# Fitting a nanobody to a Crp-type helix-turn-helix domain

Our target was an HTH Crp-type domain-containing protein from a Gammaproteobacteria bacterium, possibly just one domain of it. The site was largely helical, with an adjoining loop, and mixed hydrophobic side chains with polar ones.

The target sequence: MLAASRKLTADVKSLALQDVYGRVANVLMDLAEERGDGTLFIPEKLTQQDIADRVGASREMVARILKDLTIGEYIRFEGRHIVINTRLPAKY

The starting binder, a nanobody of 116 residues: EVQLQASGGGLVQAGGSLRLSCAASRSISRILSMGWYRQAPGKQRELVASIFVGGTIEYPDSVKGRFAISRDNAENTVYLQMNSLKPEDTAVYYCNTLTLSGRNFWGQGTQVTVSS

Here is the predicted structure of the unmutated complex.
């Protein structure tokens, strides 16, 4: 019982992170506007909780995802605004 | 059409190692995560490893410490180093990518068989 419960919890957590990761990316892309300098700018001042509410996830998970996106250079912050870097490989 | 090809499988004795690779037929833009899944006969497909764009890596407890996922950023290739293999690791292994646009791409699987 306990071992099976831990296994299911671990599996759900792994699936949830990848799924939430995609939903966060979609929200950011939906809100972003072209700025003309090769970046996408989000005019709304989004908090981690704002994003969490939109995607149906915890603030802590959103924080992990935003940190990962920042380290990966997909996003950066300009003050309280998120900027999406568009210099990454664009097409297949 | 983008196609993922997993390779590197084979027959190995328990305690042995294998290195899987997954390559795309053409460039995939804006990859958020790459991962490996496996499916044994009569069982559900399960996550084995994932790596996200910023370097976050996840493993289930069943493989943690034995398997290592890595990626080659220049070629959009993901690898899975499998050490200390057990008969329970016998399965078809599939690779997967998730893109910024929310698309998932799946590869053809590669068979891994671990003899006791």
């Amino acid at each position: 019982m306990l071992a099976a419960s831990r296994k299911l919890t671990a599996d759900v957590k792994s699936l949830a992170l990848q799924d939430v990761y995609g939903r966060v990316a979609n929200v950011l892309m939906d809100l972003a506007e072209e700025r003309g300098d090769g970046t996408l700018f989000i005019p709304e001042k989004l908090t981690q909780q704002d994003i969490a509410d939109r995607v149906g996830a915890s603030r802590e998970m959103v924080a992990r995802i935003l940190k990962d996106l920042t380290i990966g250079e997909y996003i950066r912050f300009e003050g309280r605004h998120i900027v999406i870097n568009t210099r990454l490989p664009a097409k297949y | 059409e983008v196609q993922l090809q997993a390779s590197g499988g084979g027959l190995v004795q328990a305690g042995g190692s294998l290195r899987l690779s997954c390559a795309a037929s053409r460039s995939i833009s804006r990859i958020l995560s790459m991962g490996w899944y496996r499916q044994a006969p009569g069982k559900q497909r399960e996550l084995v490893a994932s790596i996200f764009v910023g370097g976050t890596i996840e493993y289930p407890d069943s493989v943690k410490g034995r398997f290592a996922i890595s990626r080659d950023n220049a070629e959009n290739t993901v690898y899975l180093q499998m050490n200390s293999l057990k008969p329970e690791d016998t399965a078809v292994y599939y690779c997967n990518t998730l893109t910024l646009s929310g698309r998932n791409f799946w590869g053809q699987g590669t068979q891994v068989t671990v003899s006791s």

Numbering runs sequentially along each chain, not by an antibody scheme. Every structure and binding effect here was inferred by computation, and none was measured.

At the outset, the binder's Ser33, Tyr37 and Asn96 hydrogen-bonded to target Gln18. Its second binding loop, CDR2, made backbone hydrogen bonds to target Asp68 and laid Phe52 against a helix. A script then mutated the binder, always working from the best design so far, which we will call the incumbent.

## Mutant 1

Arg30→Pro, Leu32→Phe and Leu100→Ile gave a far poorer predicted binder. In CDR1, Arg30 had only grazed the target, while Leu32 lay against target Tyr21 and Tyr74. In CDR3, Leu100 had met target Met29. The mutant could not be placed reliably. Proline may have constrained the loop, or phenylalanine crowded it.

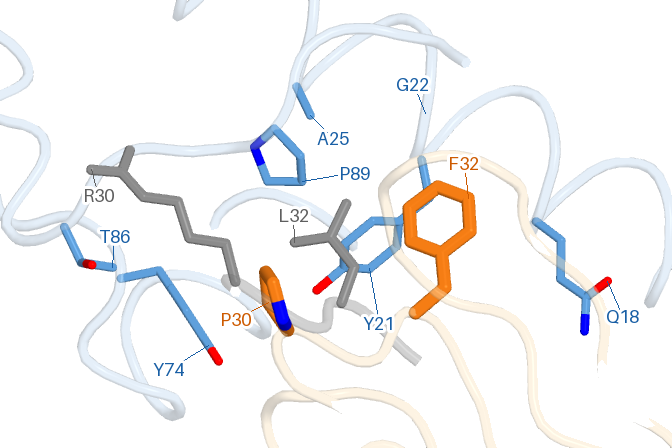
Leu32→Phe and Arg30→Pro near target Tyr21 and Tyr74, with old side chains gray, new ones orange and target residues blue. These views use one predicted model apiece and draw its polar contacts as dashes; the discussion ignores those that don't recur across predictions.

## Mutant 2

With Phe52→Arg, Glu58→Lys and Leu98→Thr, predicted affinity decreased sharply. Phe52 had covered target Leu17, Gln18 and Tyr21, Glu58 had formed a salt bridge with target Arg64, and Leu98 had made little contact. No convincing complex emerged, plausibly because positive charges replaced both an aromatic surface and an arginine's acidic partner.

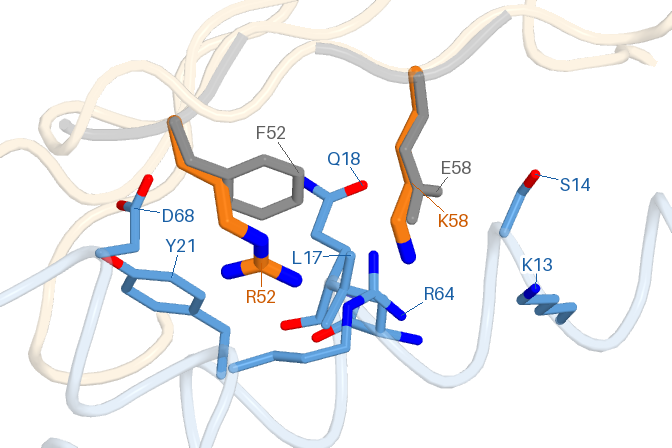
Phe52→Arg and Glu58→Lys, overlaid on the incumbent's pose, near target Leu17, Tyr21 and Arg64.

## Mutant 3

Arg26→Tyr, Phe52→Trp and Gly55→Lys were together predicted to be harmful. The binder shifted, and tryptophan reached target Ile65 and Asp68 but left Gln18. Binder position 26 loosened from target Tyr92, and positions 53 and 55 lost their backbone bonds to target Asp68. The larger ring's reach apparently did not repay those losses.

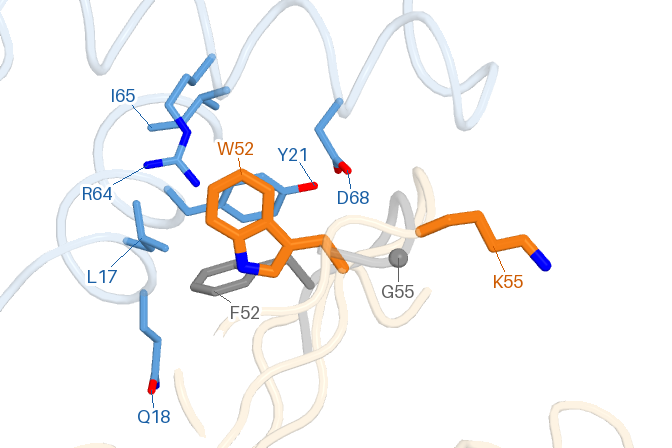
Phe52→Trp and Gly55→Lys beside target Leu17, Tyr21, Ile65 and Asp68.

## Mutant 4

Leu100→Val increased predicted affinity and gave us a new incumbent. This CDR3 residue exchanged target Met29 for Tyr74 as the binder repositioned, and framework Leu47 left target Ser14. A side chain branching close to the backbone may have suited the tyrosine ring better.

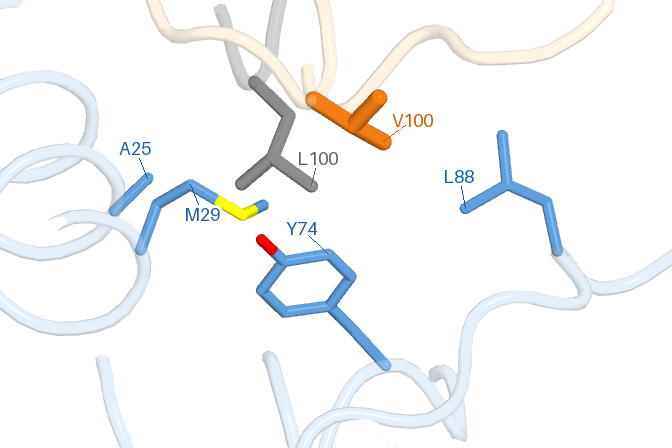
Leu100→Val near target Met29 and Tyr74.

## Mutant 5

The predicted effect of Ser29→Met, Val53→His and Val100→Phe was strongly negative. Ser29 had been peripheral, but Val53 had nestled against target Leu69, Gly72 and Tyr92, and Val100 against target Tyr74. Rings may have fitted poorly where compact valines sat, though no dependable structure was available to show it.

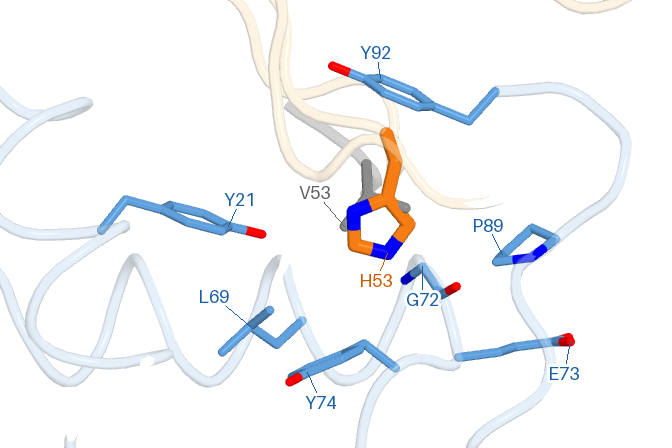
Val53→His, superimposed on the incumbent's pose, near target Leu69, Gly72 and Tyr92.

## Mutant 6

The mutant carrying Ser33→Leu, Asn96→Leu and Leu98→Ile was predicted to bind worse. Ser33 and Asn96 had hydrogen-bonded to target Gln18, which leucine side chains cannot do. In the shifted complex, Leu33 merely rested against it, Leu96 lost steady contact, and Ile98 gave up packing with target Tyr21 and Gly22. Depriving the glutamine's amide of polar partners probably contributed.

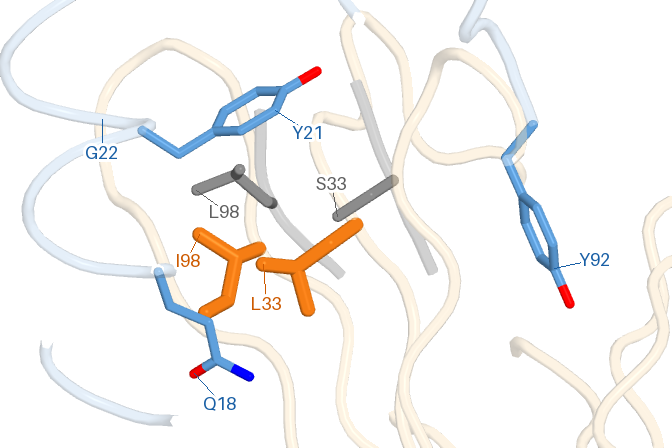
Leu98→Ile and Ser33→Leu around target Gln18, Tyr21 and Gly22.

## Mutant 7

Ile51→Trp, Gly55→Arg and Ser101→Gln greatly decreased predicted affinity, leaving the binding arrangement uncertain. Ile51 had made no lasting contact and Ser101 had just brushed target Asn26, whereas Gly55 had a backbone bond to target Asp68. Losing glycine's flexibility or adding tryptophan's bulk could have distorted CDR2.

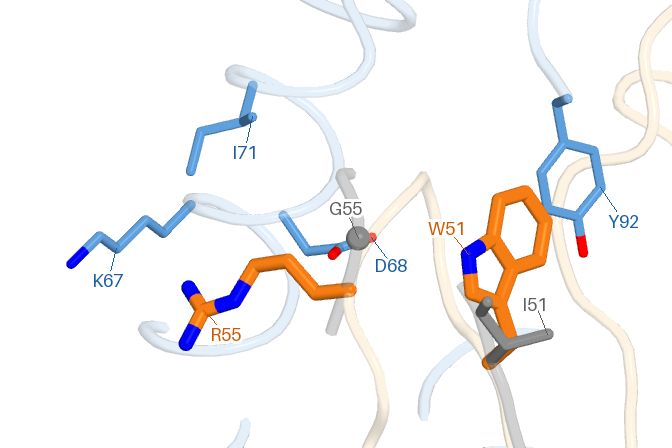
Gly55→Arg and Ile51→Trp, laid onto the incumbent's pose, near target Lys67, Asp68 and Ile71.

## Mutant 8

Next came Met34→Glu, Gly54→Thr and Glu58→Ile, a much poorer predicted binder with no trustworthy placement. Gly54 had made a backbone bond to target Asp68, and Glu58 had leaned on target Leu17. Threonine may have strained the turn. Met34 had no steady target contact, so a charge there might instead have disturbed the nanobody's fold.

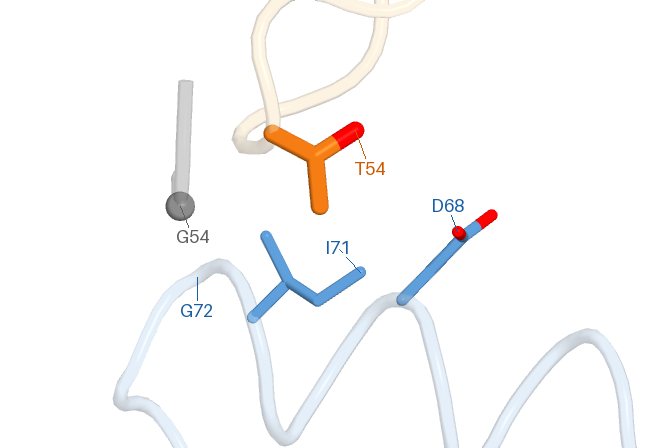
Gly54→Thr beside target Asp68, Ile71 and Gly72.

## Mutant 9

Gly35→Phe, Phe52→Leu and Gly55→Asp were predicted to be very harmful. Gly35 had been outside the interface, but the other mutations removed the ring covering target Leu17, Gln18 and Tyr21 and put an acid where glycine had bonded to target Asp68. With the complex unresolved, lost packing and charge repulsion remained only plausible explanations.

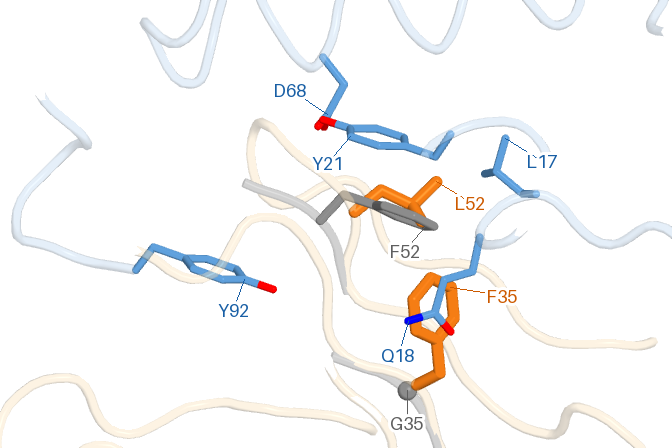
Phe52→Leu and Gly35→Phe, overlaid on the incumbent's pose, near target Leu17, Gln18 and Tyr21.

## Mutant 10

Ile31→Met, Glu58→Asp and Tyr59→Ile made a better predicted binder, and all were carried forward. The pose moved, binder position 31 let go of target Tyr92, and Asp58 kept the contact with target Leu17. Position 59 had no steady contact before or after. These contacts did not explain the gain.

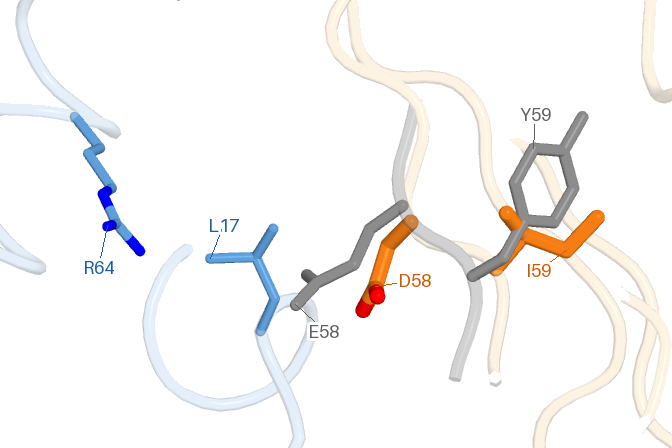
Glu58→Asp and Tyr59→Ile near target Leu17 and Arg64.

## Mutant 11

Val100→Ile was predicted to be harmless but no help, so valine stayed. Both residues lay against target Tyr74. Both also branch at the beta carbon, unlike the original leucine, suggesting that shape mattered more here than one extra carbon.

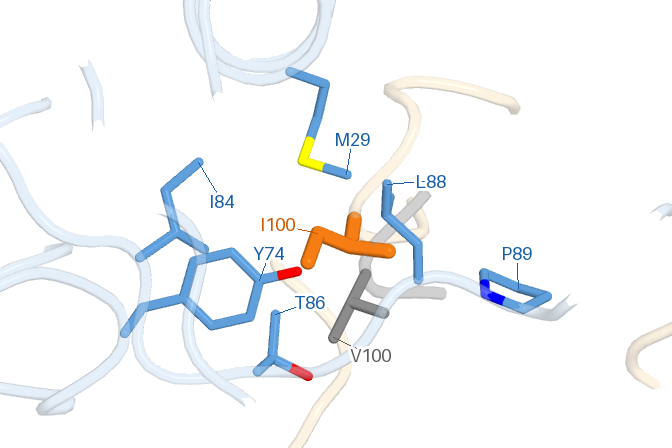
Val100→Ile near target Met29, Tyr74 and Leu88.

## Mutant 12

Thr56→Ser left predicted affinity about the same, and the incumbent stood. Serine preserved both the backbone and side-chain hydrogen bonding to target Asp68. With the hydroxyl retained, threonine's methyl group seemed dispensable.

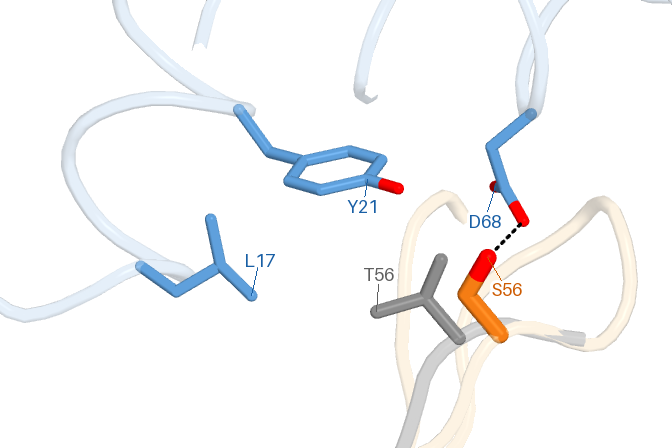
Thr56→Ser beside target Leu17, Tyr21 and Asp68.

## Mutant 13

Val53→Asp had a large negative predicted effect. Valine had packed against target Leu69 and Gly72 and made a backbone bond to target Asp68, while the mutant found no credible pose. A carboxylate was probably costly to bury on that nonpolar patch, especially beside another acid.

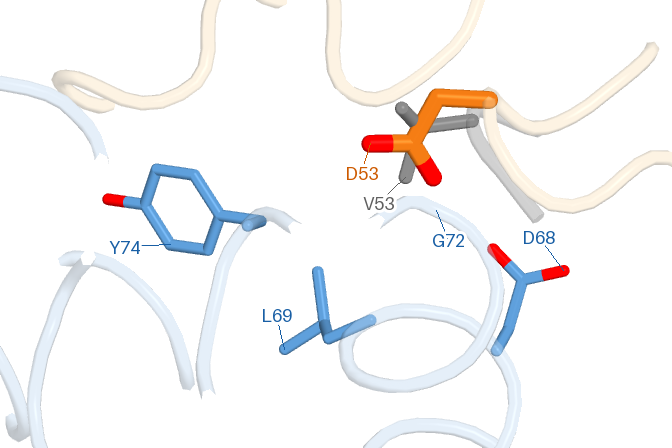
Val53→Asp, superimposed on the incumbent's pose, near target Asp68, Leu69 and Gly72.

## Mutant 14

With Val53→Ile, Ser101→Ala and Arg103→Lys, the nanobody was predicted to bind better and became the incumbent. Ile53 still met target Leu69 and Gly72, though without the backbone bond to target Asp68. In CDR3, position 101 still skimmed target Asn26 and position 103 still lacked a steady partner. Isoleucine may have filled the patch more fully, but it was never tested alone.

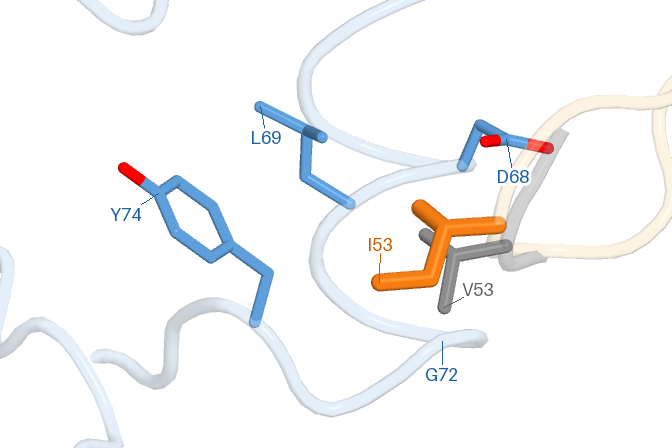
Val53→Ile beside target Asp68, Leu69 and Gly72.

## Mutant 15

Predicted affinity decreased steeply with Leu32→Phe, Leu98→Phe and Ala101→Gly. Phe32 left target Tyr74 for a patch around target Tyr21 and Gly22, which binder residue 98 vacated, and Gly101 lost a faint contact. As the binder moved, its Tyr37 and Phe52 both lost hold of target Gln18. The added rings seemed to force a less favorable arrangement.

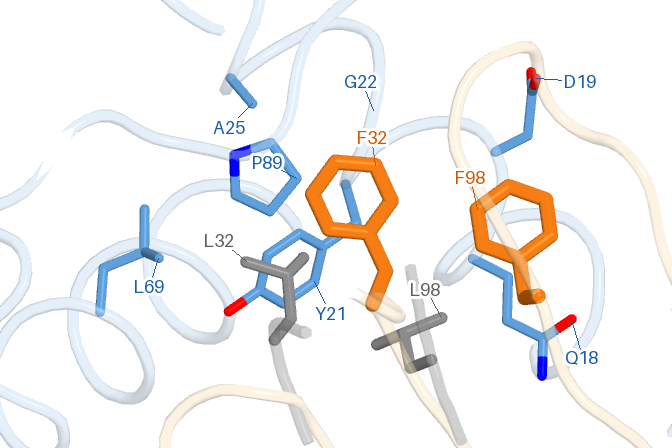
Leu32→Phe and Leu98→Phe near target Gln18, Asp19, Tyr21 and Gly22.

## Mutant 16

Leu32→Phe and Leu98→Phe, now with Asn104→Ser, again gave a far poorer predicted binder, this time without a reliable pose. Leu32 had rested on target Tyr74, and Leu98 on target Gln18, Tyr21 and Gly22. Besides possible crowding, shortening Asn104 may have broken its hydrogen bond to target Gln18.

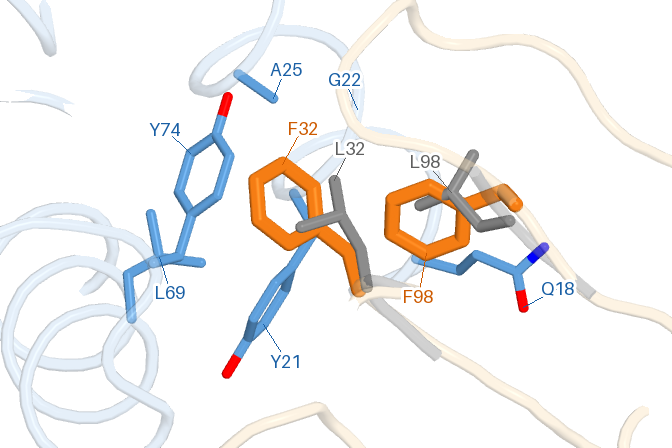
Leu32→Phe and Leu98→Phe, laid onto the incumbent's pose, near target Gln18, Tyr21 and Tyr74.

## Mutant 17

Leu32→Phe by itself was predicted to be very harmful. The ring kept contact with target Tyr74 and added target Tyr21, Ala25 and Leu69. But the binder shifted, pulling Leu98 off target Tyr21 and Gly22, and Val100 off target Tyr74. CDR1 apparently gained its contacts at CDR3's expense, and this mutation may also have burdened the earlier mutants that carried it.

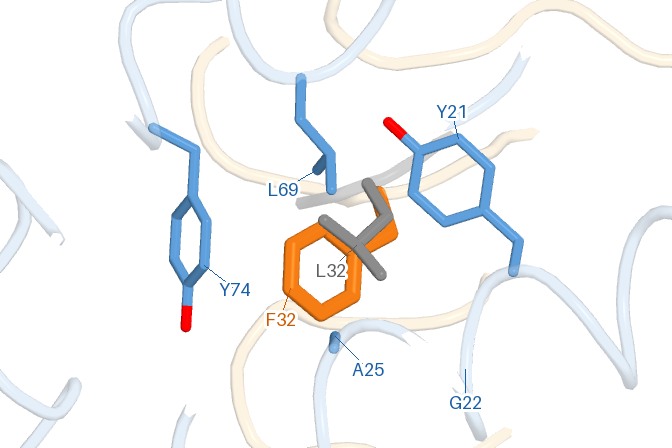
Leu32→Phe among target Tyr21, Ala25, Leu69 and Tyr74.

## Mutant 18

For Ser33→Ala, Ile53→Leu and Asn104→Asp, the predicted effect was strongly negative. Binder positions 33, 37 and 104 lost their hydrogen bonds to target Gln18 as the pose changed. Leu53 traded target Leu69 for Tyr74, and binder Gly55 and Thr56 lost backbone bonds to target Asp68. New contacts from binder Arg30 and Leu32 apparently could not offset the disruption at both polar sites.

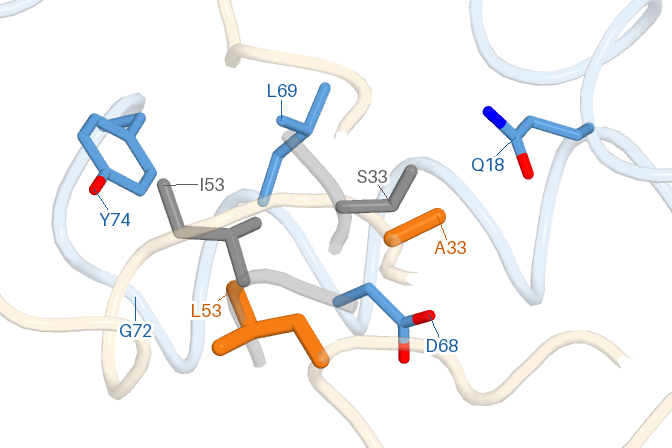
Ile53→Leu and Ser33→Ala near target Gln18, Asp68, Leu69 and Tyr74.

## Mutant 19

With Gly54→Tyr, Asn96→His and Val100→Phe, the design was predicted to bind far worse and could not be positioned with confidence. The original residues had engaged target Asp68, Gln18 and Tyr74, respectively. A bulky ring could have upset any of those contacts.

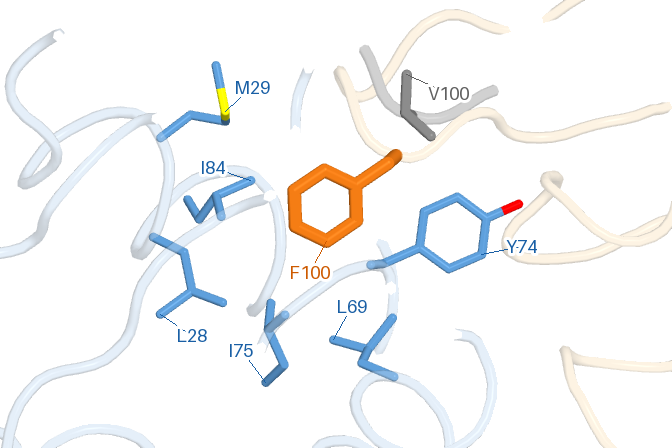
Val100→Phe near target Met29, Leu69 and Tyr74.

## The resulting design

The best design overall was mutant 14, a far better predicted binder than the start, with a confidently modelled interface. It carried Ile31→Met, Val53→Ile, Glu58→Asp, Tyr59→Ile, Leu100→Val, Ser101→Ala and Arg103→Lys.

Its sequence: EVQLQASGGGLVQAGGSLRLSCAASRSISRMLSMGWYRQAPGKQRELVASIFIGGTIDIPDSVKGRFAISRDNAENTVYLQMNSLKPEDTAVYYCNTLTVAGKNFWGQGTQVTVSS

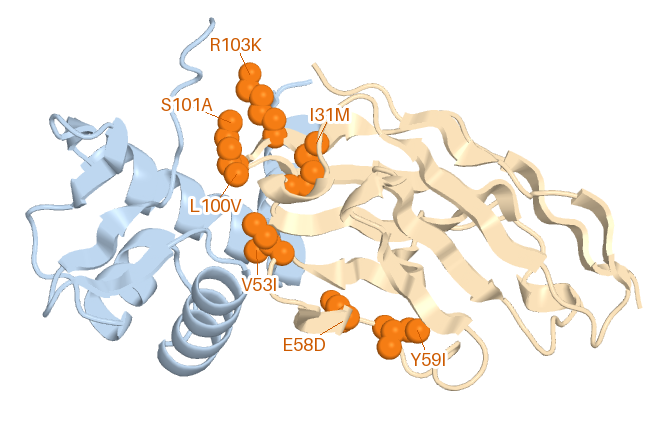
The whole final complex, with the target pale blue, the binder pale orange and side chains differing from the start as orange spheres.

So what did this target want? The predictions favored polar partners for target Gln18, supplied by binder Ser33, Tyr37, Asn96 and Asn104. At target Asp68, they favored backbone bonds from binder Gly54, Gly55 and residue 56, where either threonine or serine could add a hydroxyl.

Around these, they favored closely fitted hydrophobic residues: Phe52 and Leu98 along the target helix bearing Tyr21, isoleucine or valine at position 53 against target Leu69 and Gly72, and Leu32 with valine or isoleucine at position 100 against target Tyr74.

The clearest things to avoid were phenylalanine at binder position 32 and aspartate at 53, each predicted to be very harmful alone. Less directly, the combined mutations argued against replacing the CDR2 glycines or Phe52, placing a ring at position 100, or stripping target Gln18 of its hydrogen-bond partners.